The target was the copper resistance protein CopC from a Methylocystaceae bacterium.

Target sequence: MRGATPVQELSAPSRPSPRTQRPILLAHAIVVRTSPAQSGFAAADLGKVEVWYDAGIRDAFVALAVVSATGERVDKRDAAIDSADPAHVSVSVNPLTPGKYTARYRALSADGHLVSGSWEFEVRP

Starting minibinder sequence: GPKSMEEQVEEIFEKIAEFKKLLKEALKNGKLKEAKKKFKKFYFKAMKQLLEFMIDNGDNPRHTEAVNALVELHDKYKDQ

Backbone model:
Amino acid sequence: MRGATPVQELSAPSRPSPRTQRPILLAHAIVVRTSPAQSGFAAADLGKVEVWYDAGIRDAFVALAVVSATGERVDKRDAAIDSADPAHVSVSVNPLTPGKYTARYRALSADGHLVSGSWEFEVRP
Amino acid sequence: GPKSMEEQVEEIFEKIAEFKKLLKEALKNGKLKEAKKKFKKFYFKAMKQLLEFMIDNGDNPRHTEAVNALVELHDKYKDQ
């Protein structure tokens, strides 16, 4: 579920037993999907960058930013949680010039741990 | 002039220490509800500020330490 490849659809879990698990208290939220895909491509008309976690984010403490290859921040500083999905965060961008970009994310997981990371994508003409 | 990021982070740590003492004393005095209200305002402001610092500057163990301390203090008193 990670690295430079796109997040792939998982097969059904072998044993769905929510009562016998304690993942909420001990689980760290992890990134399960990004748009653009990790190490993927986007068109120049990309309007936003997005991240999905496997669990909802505590107290709406999120950050998501996009930086250019030269380190310049290129997002509109408007990162927000989707009102219908507390595990989905997006940030707007103006049209990006072709090149490589890094998205940086931070969030407070439900169990109180800070989730930190980044991924790269490329904008093509 | 405006305070530096490092000065603002240091102030957050100082405030955490102050709130630890204030919440402990407020619990003894039966005034925890008012103290928790004051702490809640600080908690949300400080957490938002720290996340903004971290996203602009990359990983910084000092900022992570402040986040962890805030969460720990918040969780200690949230059910009392």

Nothing reported here was measured; every structure and outcome is a computed prediction.

The first candidate carried K to F at position 48, in the binder's second helix, where the lysine only grazed target F61. It scored below the starting design, which was retained. The phenylalanine made no more of F61, and binder F44 and L51 lost contact with target D59 and V62, respectively. The ring probably added hydrophobic surface without finding a place to bury it.

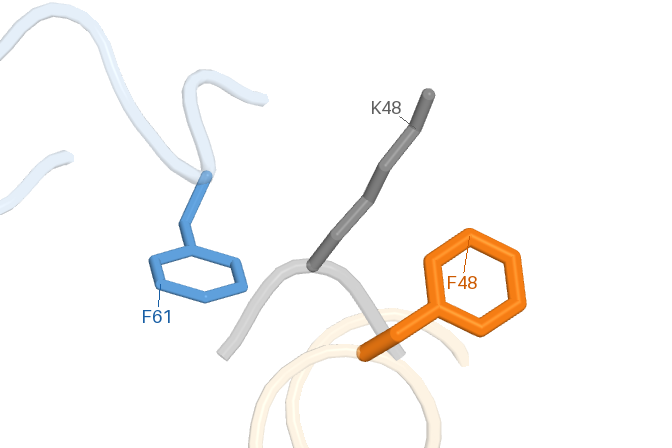
K to F at binder position 48 beside target F61, with the old side chain in gray, the new one in orange and target residues in blue. Throughout, dashed lines are the polar contacts of just the one model drawn; the text counts only contacts that most of the models share.

The next mutation was Y to E at position 43, in the same helix, where the tyrosine rested against target F61. This candidate outperformed the starting design in silico and became the best design so far. The glutamate still touched F61 but lay near the like charge of target D59, with which binder F44 lost contact. These contacts did not explain the gain.

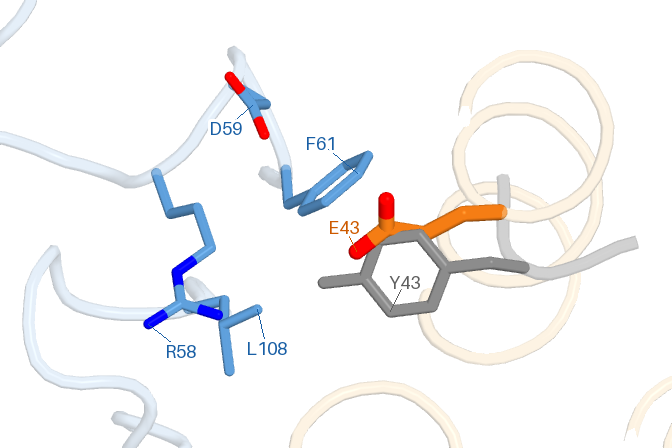
Y to E at position 43, with target R58, D59, F61 and L108.

With E43 in place, F to L at position 44 replaced another ring that leaned on target F61. The mutation was predicted to be tolerated, scoring about level with the best design so far, and was not kept. Leucine preserved the F61 contact. Binder K40 gained a salt bridge to target D59 and the binder's own D59 a hydrogen bond to target S116, while binder M47 left target L108. An aromatic ring appeared dispensable here.

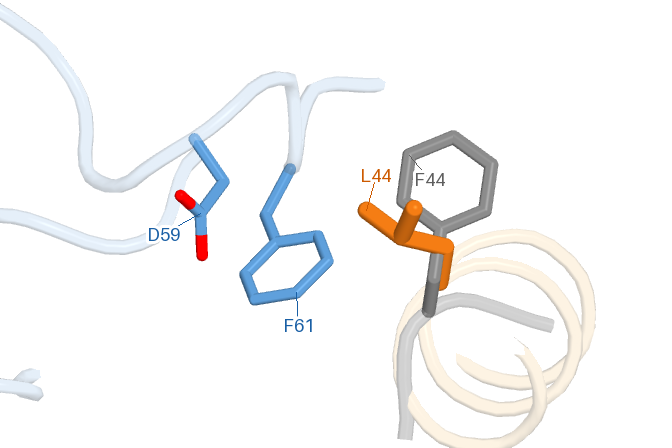
F to L at position 44, with target D59 and F61.

M to I at position 54 altered a second-helix residue that lay against target L114. The modelled interface deteriorated, and methionine was retained. Isoleucine only brushed target R106 and L114; binder L51 picked up a contact with L114, but M47 lost target L108. The shorter, branched side chain probably lacked the reach of methionine.

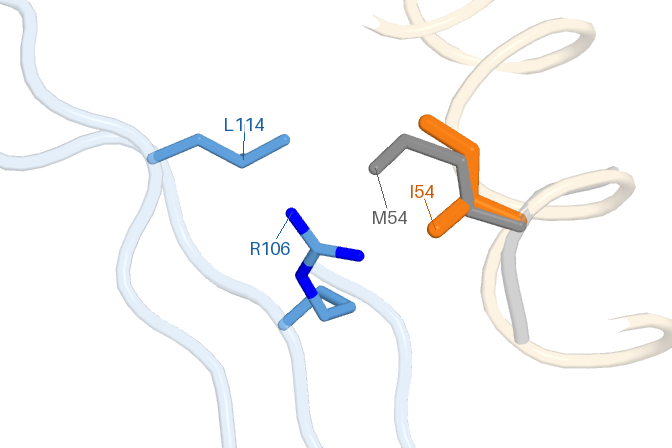
M to I at position 54, with target R106 and L114.

One helical turn earlier, L to I at position 51 changed a residue seated on target F61 and V62. The candidate scored far below the best design so far and was dropped. Isoleucine held F61 but not V62, and although binder F44 gained target A60, the salt bridge from binder D75 to target R58 disappeared. Since the two side chains are isomers, shape was the likely problem: branching next to the backbone may have fitted this site poorly.

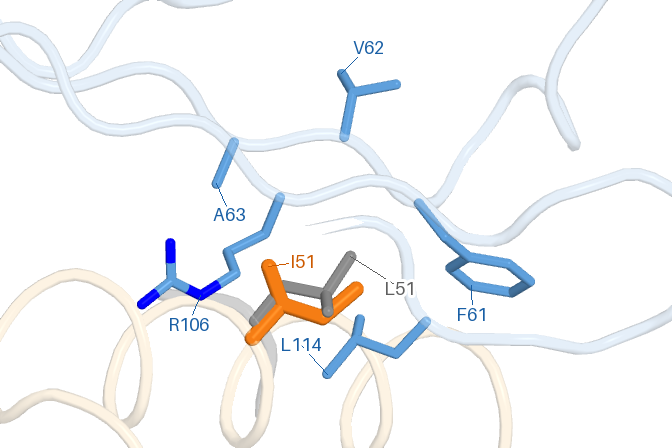
L to I at position 51, with target F61, V62, A63, R106 and L114.

In M to W at position 47, the residue replaced was a second-helix methionine that touched both target F61 and L108. The mutation was predicted to be severely damaging and was rejected. The binder could not be placed reliably on the target, so no new contacts could be assigned. The large, rigid indole may not have fitted the space that a flexible methionine occupied.

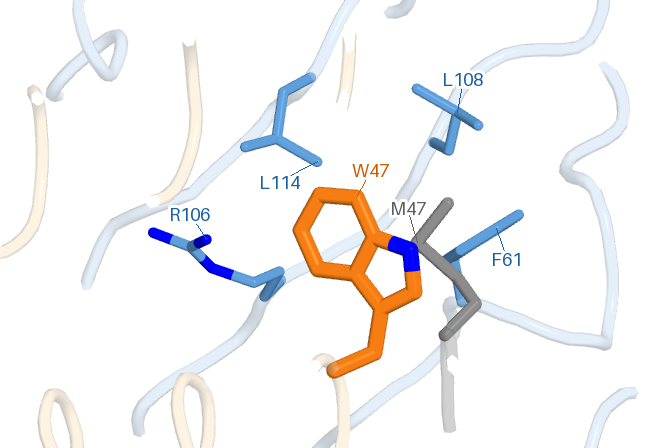
M to W at position 47, with target F61, R106, L108 and L114.

The following candidate had L to M at position 51, again replacing the leucine in contact with target F61 and V62. It underperformed in silico, and leucine stayed. Methionine kept both partners and also reached target A107 and L108, so broader contact did not bring a better result. Together with the isoleucine variant, this suggested a preference for the particular shape of leucine.

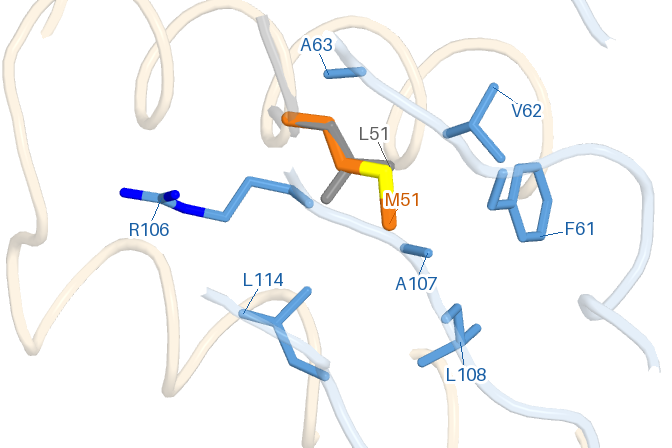
L to M at position 51, with target F61, V62, A107 and L108 among the residues shown.

E to D at position 52 shortened a second-helix side chain that formed a salt bridge with target R73. This mutation was expected to reduce affinity sharply and was not carried forward. Aspartate made no stable contact with the target. It had the same charge but, being a methylene shorter, probably could not reach the arginine; its lower helix propensity may have added to the cost.

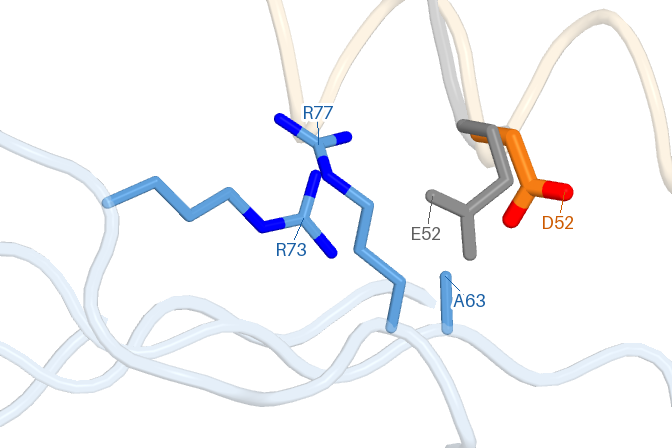
E to D at position 52, with target A63, R73 and R77.

E to L at position 43 replaced the glutamate that touched target F61 and lay near target D59. The candidate scored below the best design so far, so E43 remained. Leucine kept the F61 contact and removed the like-charge pairing, but binder M47 lost target L108. With glutamate ahead of both tyrosine and leucine, the site seemed to prefer a polar or acidic residue, perhaps because it was partly exposed and close to target R58.

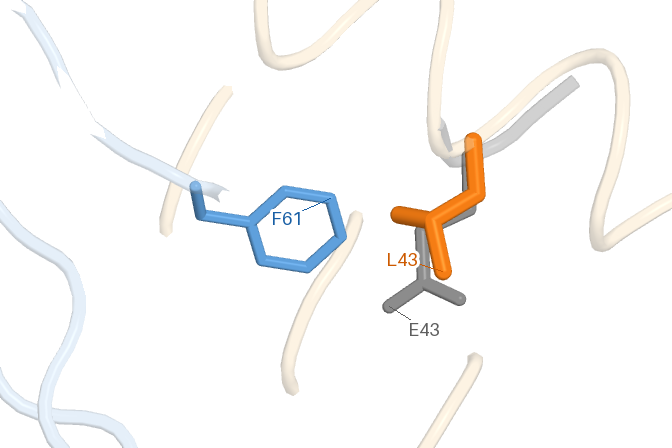
E to L at position 43, with target F61.

E to K at position 52 reversed the charge of the residue paired with target R73. The mutation was predicted to be damaging and was discarded. The salt bridge was gone, the lysine sat near the positive charge of target R77, and binder I55 lost contact with target R106. As with aspartate, the result was consistent with a need for an acid long enough to engage the target's arginines.

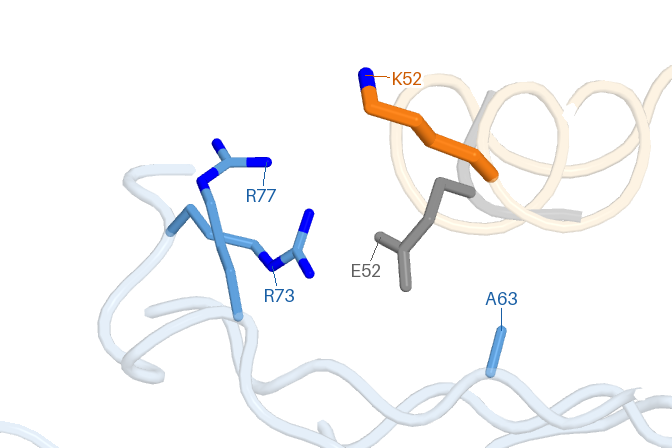
E to K at position 52, with target A63, R73 and R77.

In the binder's third helix, V to N at position 71 exchanged a residue that rested on target L108. The candidate underperformed the best design so far in silico, and valine was kept. Asparagine formed hydrogen bonds with target R58 and the backbone of target G112. R58 also gained a salt bridge with binder E43 and a contact with binder H74, but lost its bridge to binder D75. The new polar interactions apparently did not repay the loss of that bridge and of the hydrophobic contact with L108.

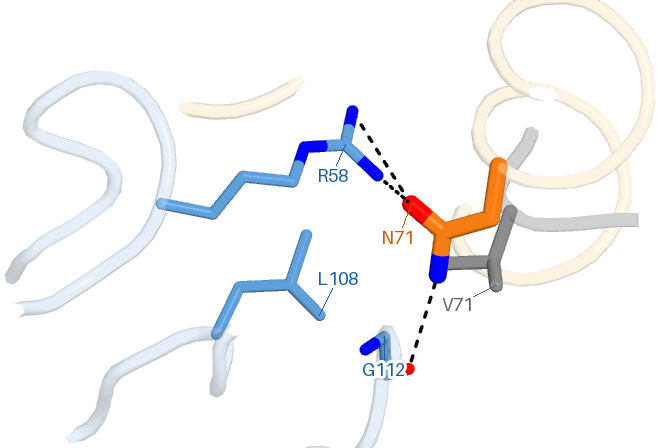
V to N at position 71, with target R58, L108 and G112.

I to A at position 55 trimmed a second-helix residue that lay across target A63, L64, A65, R104, Y105 and R106 and formed a backbone hydrogen bond with R104. The mutation was predicted to be tolerated, with no clear change, and was not adopted. Alanine gave up the side-chain packing but retained the hydrogen bond. Binder E52 gained a salt bridge to target R77, and binder D56 a backbone hydrogen bond to target R104. The smaller residue may have let the helix settle closer, offsetting the lost packing.

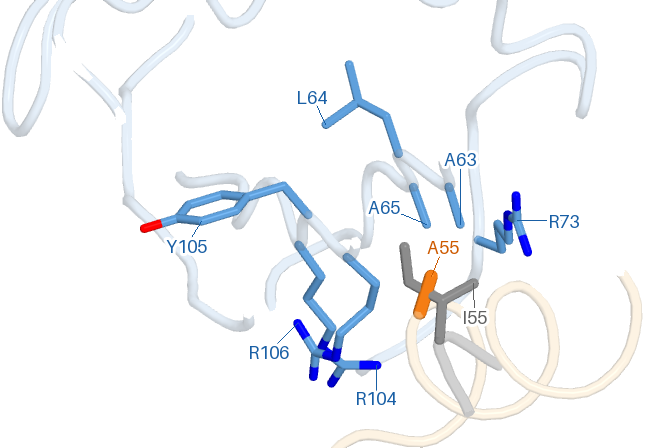
I to A at position 55, with target A63 to A65, R73 and R104 to R106.

I to V at position 55 removed just one methylene from the same isoleucine, which spanned target A63 to A65 and R104 to R106. This mutation was expected to enhance affinity, and the candidate became the best design so far. Valine kept the backbone hydrogen bond and all the packing except that with L64. The E52 and D56 interactions seen with alanine appeared again, and binder V67 reached target L114. Valine was probably small enough to admit these neighboring contacts while still covering the target's strands.

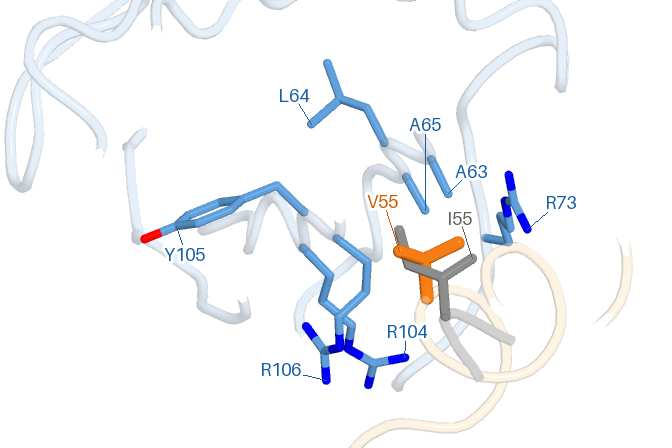
I to V at position 55, with target A63 to A65, R73 and R104 to R106.

On the design carrying E43 and V55, V to F at position 55 enlarged the residue contacting target A63, A65 and R104 to R106. The modelled interface deteriorated markedly, and valine was retained. Phenylalanine additionally reached target L64 and R73, but its backbone hydrogen bond to R104 was absent. Binder K48 left target A60 and F61 for the backbone of target V62 and A79, binder E43 came against F61, and M47 lost target L108. The ring probably forced the helix out of position.

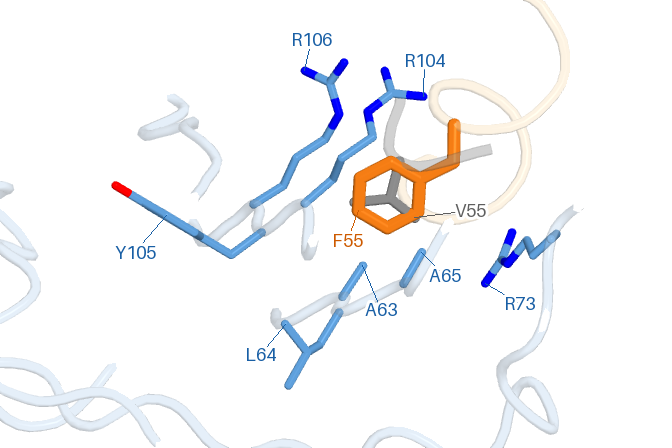
V to F at position 55, with target A63 to A65, R73 and R104 to R106.

E to Y at position 52 replaced a glutamate that now bridged both target R73 and R77. The candidate scored below the best design so far and was set aside. Tyrosine leaned on target A63 instead, and binder V67 lost target L114. Contact with a small alanine was probably a poor exchange for the salt bridges, which none of the replacements at this position preserved.

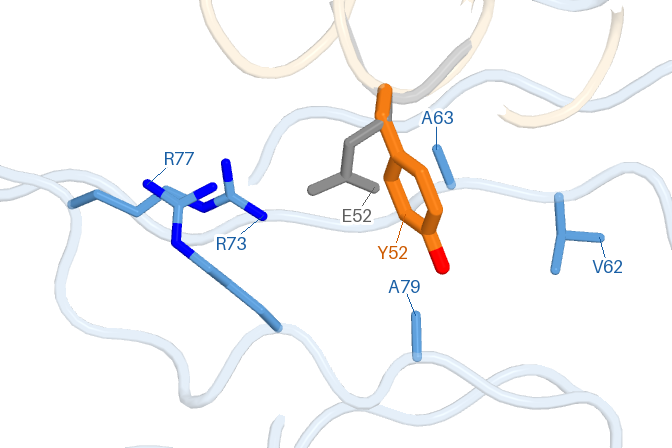
E to Y at position 52, with target V62, A63, R73, R77 and A79.

M to F at position 47 put a ring in place of the methionine touching target F61 and L108. The mutation was expected to reduce affinity and was not kept. Phenylalanine held both contacts, and binder L51 gained target A107. However, binder K48 lost its hydrogen bond to target A60, V71 left target L108, and D75 no longer paired with target R58. As with tryptophan, aromatic bulk seemed to be the difficulty, here perhaps lifting the third helix away.

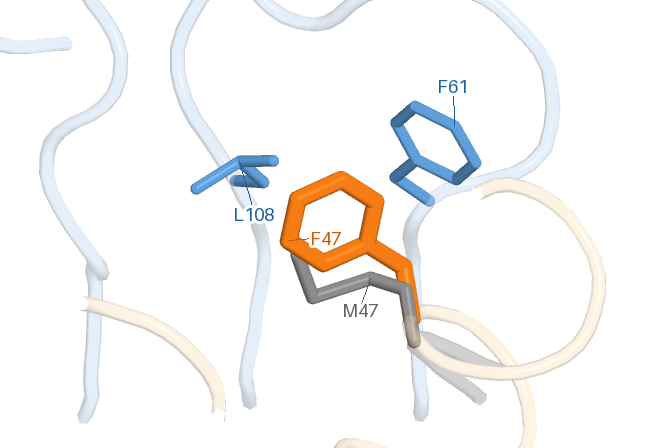
M to F at position 47, with target F61 and L108.

The best design overall combined Y to E at position 43 with I to V at position 55. It scored far above the starting design, and its interface was predicted with confidence.

Final sequence: GPKSMEEQVEEIFEKIAEFKKLLKEALKNGKLKEAKKKFKKFEFKAMKQLLEFMVDNGDNPRHTEAVNALVELHDKYKDQ

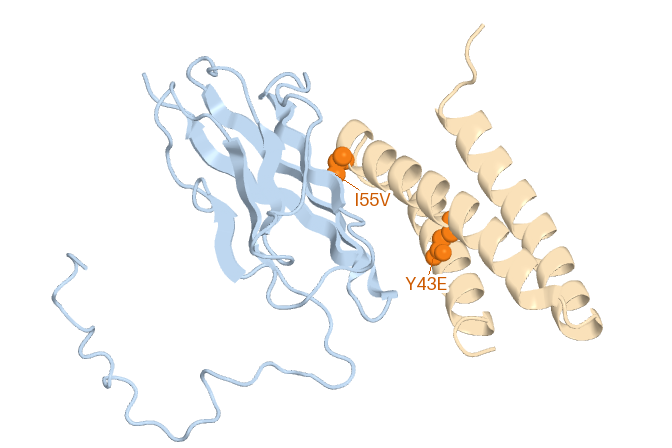
The final complex, with the target in pale blue, the binder in pale orange and the side chains changed from the start as orange spheres.

The predictions favored a second helix that laid hydrophobic side chains over target F61 and the adjoining strands. Binder F44, M47 and L51 gathered around F61, with M47 also reaching target L108 and L51 reaching V62 and R106, while binder M54 covered target R106 and L114. Methionine was preferred at positions 47 and 54 and leucine at 51, whereas position 44 accepted either phenylalanine or leucine. Position 55 did best with valine, a compact side chain compatible with the backbone hydrogen bond to target R104. From the third helix, V67 and V71 extended the hydrophobic contact over target L114 and L108.

Around this core, the predicted interface matched target arginines with binder acids: E52 and D56 with R73 and R77, D59 with R106, and D75 with R58. Of these binder positions only 52 was varied, and it favored both the charge and the length of glutamate. Lysine was preferred at position 48, where it bonded to the backbone of target A60, and glutamate at 43, although it was not among the final design's contacts. The predictions argued against aromatic rings at positions 47, 48, 52 and 55, isoleucine at 51 and 54, a shorter acid or a positive charge at 52, and asparagine at 71. Side chains that fitted and preserved their neighbors' interactions fared better than those that merely touched more of the target.